Changing a nanobody against TsaE

A phenylalanine on a β-strand, with loops and helices nearby, marks this site on the bacterial tRNA threonylcarbamoyladenosine biosynthesis protein TsaE. The binder is a 125-residue nanobody. All structures and binding effects described here are computed, not measured.

Target sequence: MDSFDVTSTGPEETGRIASILAESLRAGDVILLRGALAAGKTTFVKGVAAALGSVDTVTSPTYMLAQFYRSESAPILHMDAYRLTGVAEYRDLGLEDYLADSITLIEWGEKLADDFPCHLTIDFRAGAADPDHRTLSFASSCDRWISILPLLRAGVTLEVA

Starting nanobody: EVQLVESGGGVVQPGGSLRLSCAASGFTTSDYAMYWYRQAAGIERELIASILKNGWTIYVDSVKGRFTISRDNSENTMYLQMNSLRAEDTGLYYCAKEKTGVMIIGRMNEEYAYWGQGTLVTVSS

Co-folded model of the target and the binder:
Amino acid sequence: MDSFDVTSTGPEETGRIASILAESLRAGDVILLRGALAAGKTTFVKGVAAALGSVDTVTSPTYMLAQFYRSESAPILHMDAYRLTGVAEYRDLGLEDYLADSITLIEWGEKLADDFPCHLTIDFRAGAADPDHRTLSFASSCDRWISILPLLRAGVTLEVA
Amino acid sequence: EVQLVESGGGVVQPGGSLRLSCAASGFTTSDYAMYWYRQAAGIERELIASILKNGWTIYVDSVKGRFTISRDNSENTMYLQMNSLRAEDTGLYYCAKEKTGVMIIGRMNEEYAYWGQGTLVTVSS
Repeated sequence: MDSFDVTSTGPEETGRIASILAESLRAGDVILLRGALAAGKTTFVKGVAAALGSVDTVTSPTYMLAQFYRSESAPILHMDAYRLTGVAEYRDLGLEDYLADSITLIEWGEKLADDFPCHLTIDFRAGAADPDHRTLSFASSCDRWISILPLLRAGVTLEVA
Repeated sequence: EVQLVESGGGVVQPGGSLRLSCAASGFTTSDYAMYWYRQAAGIERELIASILKNGWTIYVDSVKGRFTISRDNSENTMYLQMNSLRAEDTGLYYCAKEKTGVMIIGRMNEEYAYWGQGTLVTVSS
């Protein structure tokens, strides 16, 4: 298990962090997004989609289970597992045949983690000193993500101006 | 104006086949995701098949291998070929068009799609 934390000061910074991650994304990648309601998960998905050239409107799929967005890379599968009763309901959706061709981001995805043995987890927590800030914790035990996390950390800590 | 008109429903014996059509007007079918839903008596509409703009087809597990969604751009029509029909396939079948990249779910909020009026399929021995 490798991990690191970064502080986001608001939606623009969350989007910048998402765009840096997006540079490393490819078809077959699965990212599980964890955190309370309004913690920035959907904002992060918007940042990924924008960086991958999507023209689609990104909305929270809390009451809808899954959405596909077009991209200049692989299609983006955006899911919210909050309302799922379990992994069986996910499997019944028929999406498995397209996971290898998609970049998949799952809000509240921890209940599905066993179906995704190689995944990145991003945990969104309220900032200790400022409730408008967020700590984003990146973690994985999968070799692909362990090789990527140092590049991501370097990119997100780079000073701009 | 967006309009969707389903046809091709009827009564068929178990193991039989039907082909449903969804004639579209007011838009080009290949520019949008389109769907087939079905509604059995006393149950909410359920998504059964999707065809995305990039041509991907997605089926719920209960129809995978038996049903095929397709579209014919020259006729601006979407189809559902239904083979090996079972009594549990009985219901009212709706086609739907996404509004703005609307997602695939086991149950869809009607606010995110345009709907036809449905065509009835009855599978009985």

Numbering runs sequentially along each chain and follows no antibody scheme. At the start, the binder's CDR2 residues Leu52, Trp56 and Ile58 gather around that phenylalanine, target Phe68. Each variant is made from the incumbent, the best design so far, and compared with it.

Q: Does L52Y, in CDR2, compromise predicted binding relative to the starting design?

A: Yes, severely. Binder Leu52 rests against target Phe68, whereas the tyrosine variant has no reliable bound arrangement. The larger, stiffer side chain may not fit there. Leucine stays.

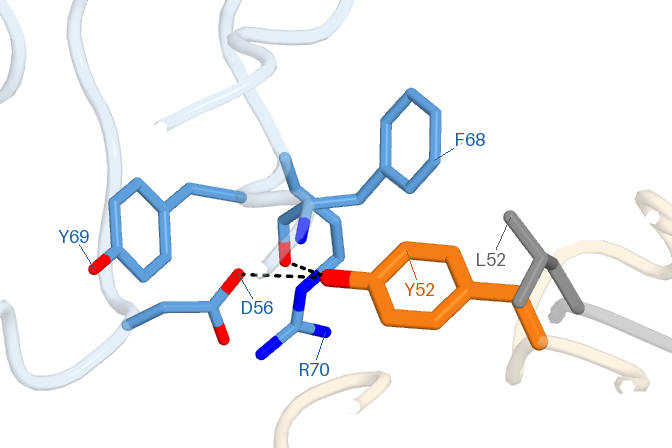
L52Y beside target Phe68, Tyr69 and Arg70, with the old side chain gray, the new one orange and target residues blue. The close-ups each come from a single predicted structure, whose polar contacts are dashed; the text follows the consensus of the predictions, so the two can differ.

Q: Does M103A, in CDR3, undermine what the incumbent already does well?

A: No, it builds on it, with a large predicted gain. Binder Met103 only grazes target Ala66 and Gln67, but Ala103 forms a backbone-to-backbone hydrogen bond with target Phe68. Binder Arg107 gains a similar bond with target Met64, and binder Val102 and Asp61 settle against target Asp56 and Asp92, respectively. The short side chain probably lets CDR3 lie close enough to pair with the target's strand. M103A is carried forward.

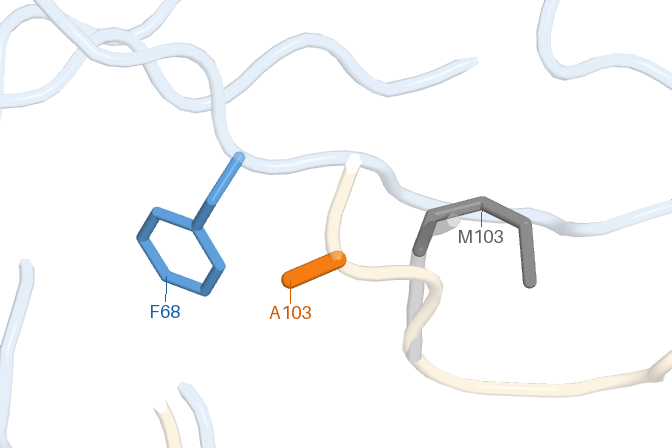
M103A beside target Phe68, with the old binder laid onto the new pose.

Q: How is the thermodynamic favorability of binding affected by I58F, R107P and A113F?

A: It is predicted to fall sharply. In the incumbent, Ile58 nestles among target Phe68, Gly94, Leu95 and Tyr98, while binder Ala113 has no lasting contact. Binder Arg107 bonds to the backbone of target Met64, leans on target Leu65 and forms a salt bridge with target Glu89. The variant cannot be placed with confidence. Proline, lacking both the charge and a backbone NH, is a plausible cause, though it is not tested alone. The incumbent stands.

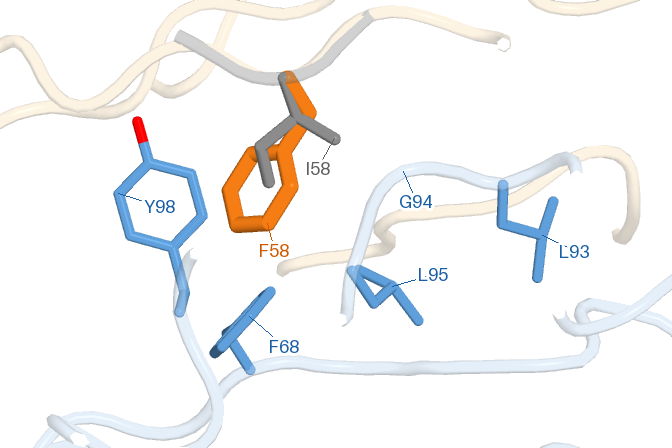
I58F among target Phe68, Leu95 and Tyr98, with the variant laid onto the earlier design's pose.

Q: Is complex formation favored or disfavored by W56V, T57I and R107I?

A: Strongly disfavored, by prediction. Binder Trp56 spans target Phe68, Pro75, Tyr98 and Asp101, and the backbone of binder Thr57 hydrogen-bonds to target Tyr98. No convincing complex emerges for the variant, perhaps because valine cannot cover the same surface and isoleucine at 107 cannot pair with target Glu89. Nothing is kept.

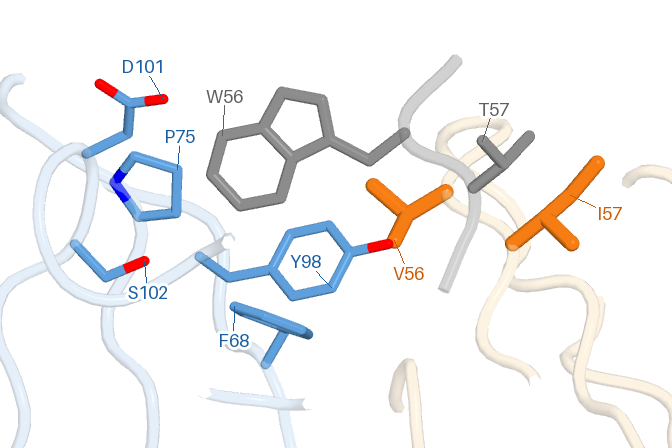
W56V and T57I near target Phe68, Pro75, Tyr98 and Asp101.

Q: Do N54Y, V102K and A103N compromise predicted binding relative to the incumbent?

A: Yes, badly. Binder Asn54 merely brushes target Pro75, but binder Val102 lies against target Asp56, Gln67 and Tyr69, next to the backbone bond made by binder Ala103. The variant has no dependable placement. Longer, polar side chains at 102 and 103 may push CDR3 off the strand, although the new tyrosine could also contribute. All three are dropped.

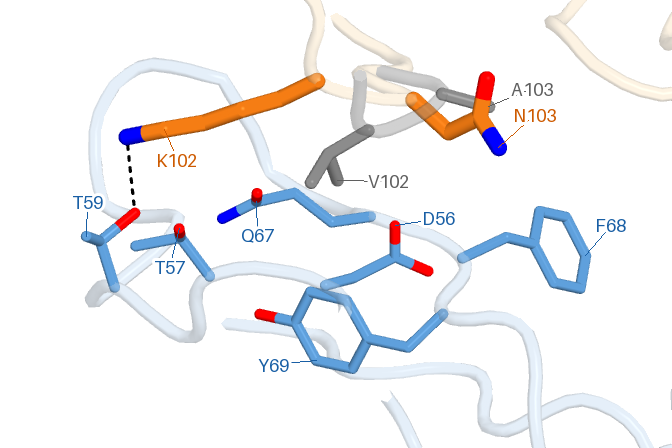
V102K and A103N near target Asp56, Gln67, Phe68 and Tyr69.

Q: Do W56V, T57L and I105L undermine the incumbent's strengths?

A: Yes, predicted binding is far poorer. Binder Ile105 pairs its backbone with that of target Ala66 and presses on target Phe68 and Leu95. Leucine is similarly hydrophobic but branches differently, and the broad ring of binder Trp56 is again removed as its neighbor at 57 changes. With no trustworthy bound structure, these effects cannot be separated. The incumbent remains.

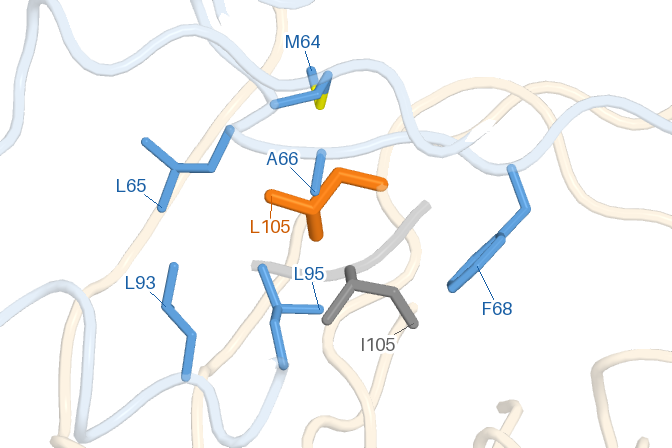
I105L near target Ala66, Phe68, Leu93 and Leu95.

Q: What happens to the thermodynamic favorability of binding with I58Y, R107P and N109P?

A: It drops steeply in the prediction. Binder Asn109 has no stable contact to lose, but tyrosine brings bulk and a hydroxyl to the largely hydrophobic seat of binder Ile58. Proline at 107 again removes the charge that pairs with target Glu89. The variant finds no clear binding position, so these are only possible causes. It is set aside.

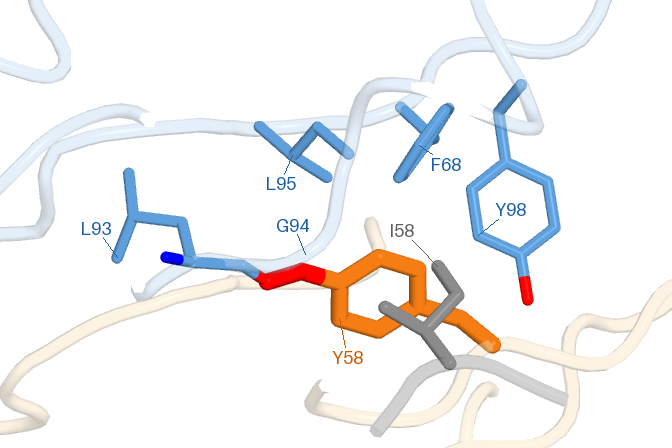
I58Y among target Phe68, Gly94, Leu95 and Tyr98.

Q: Do I58F, R107P and M108P favor or disfavor complex formation?

A: They are predicted to disfavor it heavily. Binder Met108 makes no persistent contact, unlike binder Ile58 and Arg107, and the variant's placement is uncertain. Consecutive prolines may bend CDR3 away from its backbone bond with target Met64. The incumbent is unchanged.

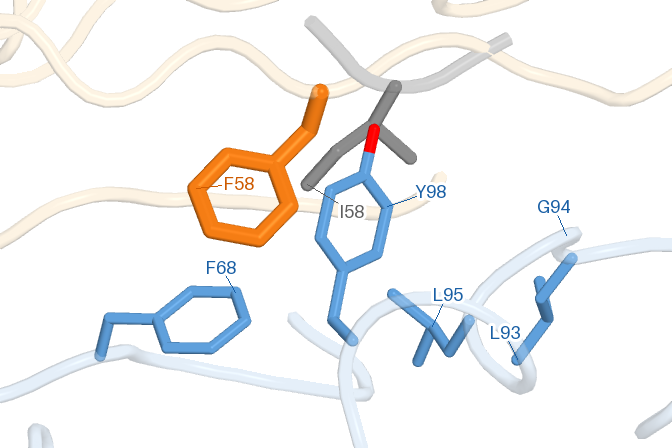
I58F near target Phe68, Leu93, Leu95 and Tyr98.

Q: Do K53W, I58F and N109P compromise binding relative to the incumbent?

A: No, they are a predicted improvement. Binder Lys53 holds a positive charge near target Arg70; tryptophan removes that likely repulsion and lies against target Phe68, Tyr69 and Arg70. Binder Phe58 keeps the partners isoleucine had, and binder Pro109 now meets target Tyr63 and Met64. The backbones of binder Asp31 and Gly101 gain hydrogen bonds to target Arg70. In exchange, binder Asp61 loses its backbone bond and packing with target Asp92, and binder Lys64 loses its salt bridge with target Asp97.

All three changes are carried forward and share the credit. Since I58F and N109P are tolerated here, suspicion for the earlier losses involving them falls more heavily on R107P.

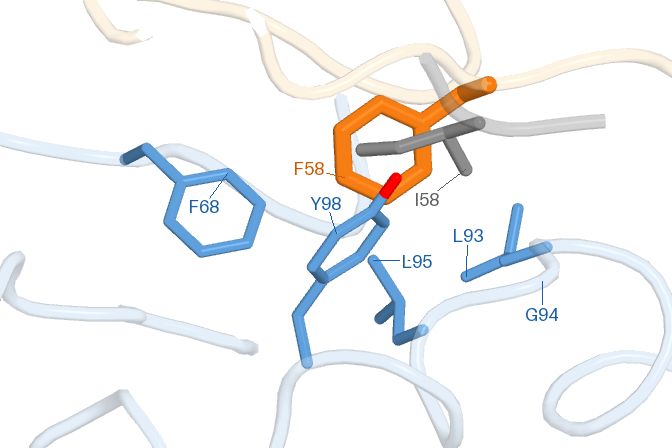
I58F beside target Phe68, Gly94, Leu95 and Tyr98.

Q: Do F58P, I104M and Y112K undermine what the incumbent does well?

A: No, they build on it, improving predicted binding. Binder Pro58 has a smaller footprint than phenylalanine, keeping only target Leu95 and Tyr98. Binder Met104 touches target Met64, as isoleucine did. Binder Lys112 trades tyrosine's contact with target Met64 for packing and a hydrogen bond with target Tyr63. The framework's backbone bond to target Asp92 and salt bridge to target Asp97 return, and binder Ile105 reaches target Leu93. A compact residue at 58 may let the framework approach again, but no change is isolated. This variant becomes the incumbent.

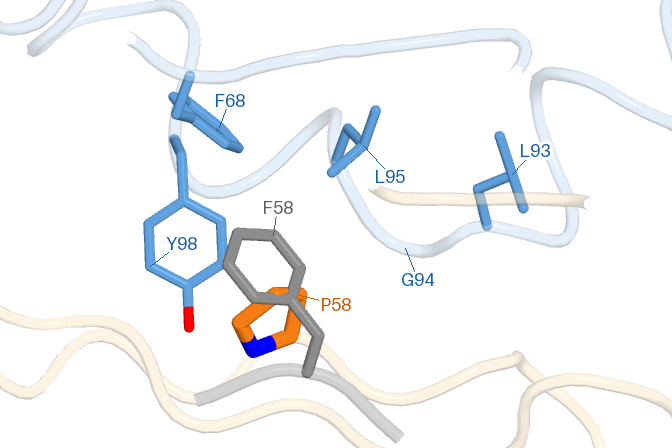
F58P near target Phe68, Gly94, Leu95 and Tyr98.

Q: How does M104Q affect the thermodynamic favorability of binding?

A: It is computed to be about the same. Glutamine at binder position 104 rests on target Met64 just as methionine does, suggesting that this contact tolerates a polar tip on a side chain of similar length. The incumbent keeps its methionine.

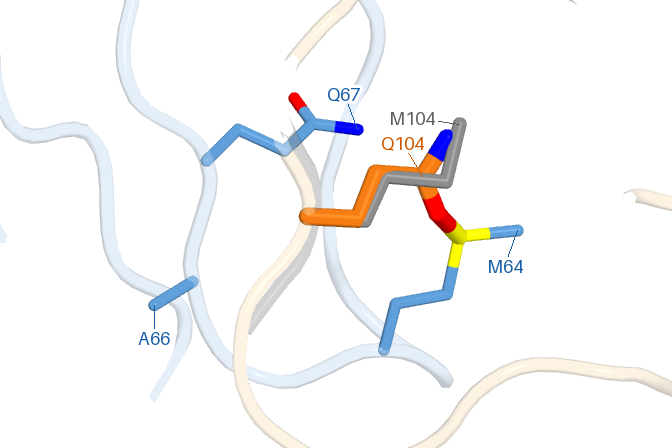
M104Q beside target Met64, Ala66 and Gln67.

Q: Is complex formation favored or disfavored by L52W, G101Y and R107L?

A: Greatly disfavored, in the model. Binder Trp52 still meets target Phe68, but binder Tyr101 loses glycine's backbone bond to target Arg70, possibly because the loop needs glycine's flexibility. Binder Leu107 only skims target Met64, giving up both the backbone bond there and the salt bridge to target Glu89. Binder Asp61 also parts from target Asp92, and binder Val102 from target Gln67. None of the changes is retained.

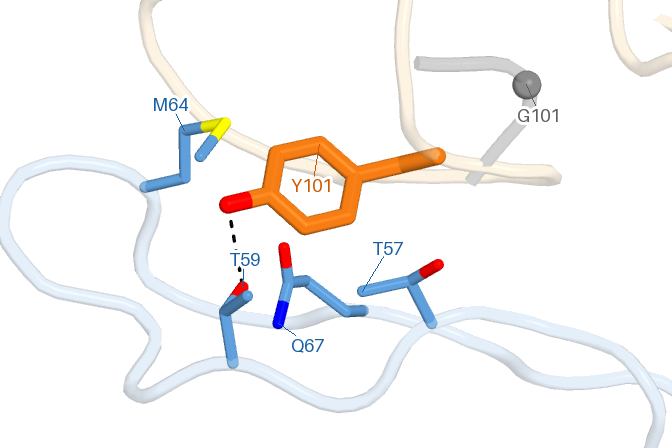
G101Y with target Thr57, Thr59, Met64 and Gln67.

Q: Do W56Y, P58I and R107F compromise predicted binding?

A: Yes, they weaken it. Binder Tyr56 keeps target Pro75 and Tyr98 but lacks tryptophan's reach to target Phe68 and Asp101. Binder Ile58 picks up target Phe68 and Gly94 while losing target Leu95. Binder Phe107 hardly meets target Tyr63 and Met64, and makes neither of arginine's polar links. Binder Gly101 loses its bond to target Arg70, and binder Ile105 leaves target Leu93. New packing by binder Val60 and Asp61 apparently cannot compensate, and the incumbent holds.

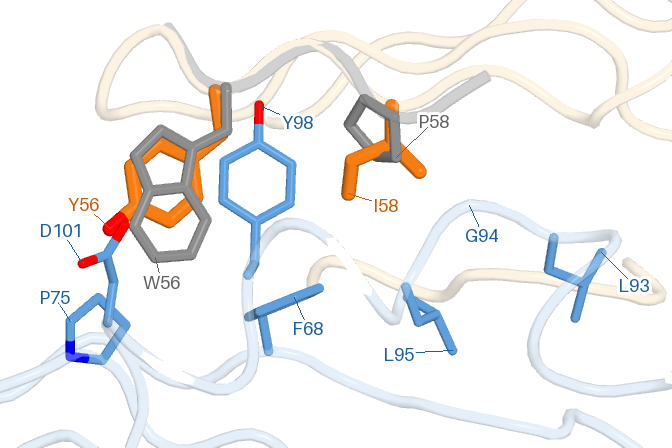
W56Y and P58I near target Phe68, Pro75, Leu95, Tyr98 and Asp101.

Q: Do D31Q, L52V and Y59W undermine the incumbent's hold on the target?

A: Yes, the predicted loss is large. Yet binder Gln31 keeps the backbone bond to target Arg70, binder Val52 still touches target Phe68, and binder Trp59, like tyrosine, only grazes target Asp92, Leu93 and Gly94. Just the backbone bond between binder Asp61 and target Asp92 disappears, so the contacts do not explain so large a drop. The variant is discarded.

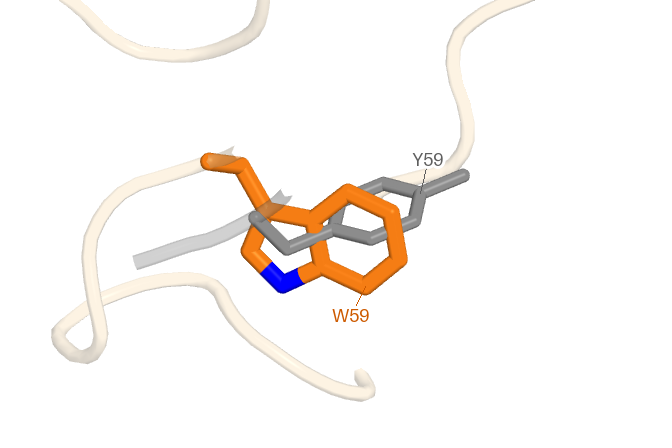
Y59W, with no target residue close enough to be drawn.

Q: How is the thermodynamic favorability of binding affected by I105W?

A: It is predicted to go down. Binder Trp105 preserves the backbone bond to target Ala66 and the contacts with target Leu93 and Leu95. It adds packing on target Ala66 and a hydrogen bond to the backbone of target Leu93, while binder Lys64 newly engages target Gly94. However, isoleucine's contact with target Phe68 is lost, and that fit may matter more than the additions. Isoleucine stays.

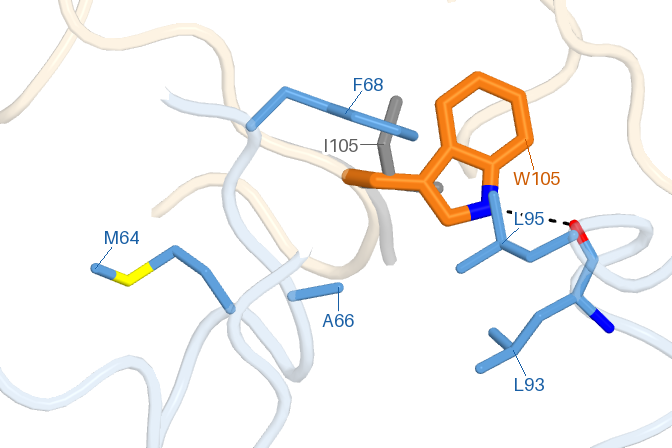
I105W among target Ala66, Phe68, Leu93 and Leu95.

The best design overall carries K53W, I58P, M103A, I104M, N109P and Y112K, and is predicted to bind far better than the start, with a confidently modeled interface.

Final nanobody: EVQLVESGGGVVQPGGSLRLSCAASGFTTSDYAMYWYRQAAGIERELIASILWNGWTPYVDSVKGRFTISRDNSENTMYLQMNSLRAEDTGLYYCAKEKTGVAMIGRMPEEKAYWGQGTLVTVSS

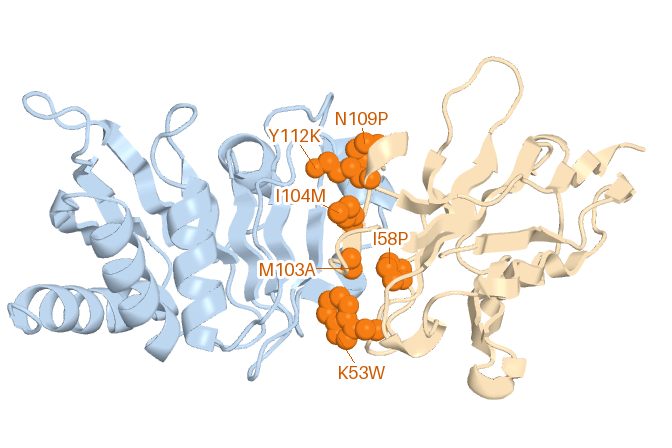
The whole final complex, with the target pale blue, the binder pale orange and side chains that differ from the start as orange spheres.

The predictions favor a binder whose CDR3 pairs backbones with target Phe68, Ala66 and Met64. On the binder, that means a small alanine at 103, the only change shown to help alone, isoleucine at 105, and arginine at 107, which also reaches target Glu89. They also favor hydrophobic cover for target Phe68 from binder Leu52, Trp53 and Trp56. Binder Pro58, Gly101, Val102, Pro109 and Lys112 and the framework links to target Asp92 and Asp97 support the interface, though their separate contributions are unknown. Binder position 104 accepts methionine or glutamine.

The clearest things to avoid on the binder are tyrosine at 52, methionine at 103 and tryptophan at 105. Replacing binder Trp56 or Arg107 also looks risky: every variant that does so is predicted to bind worse, although each carries other changes too.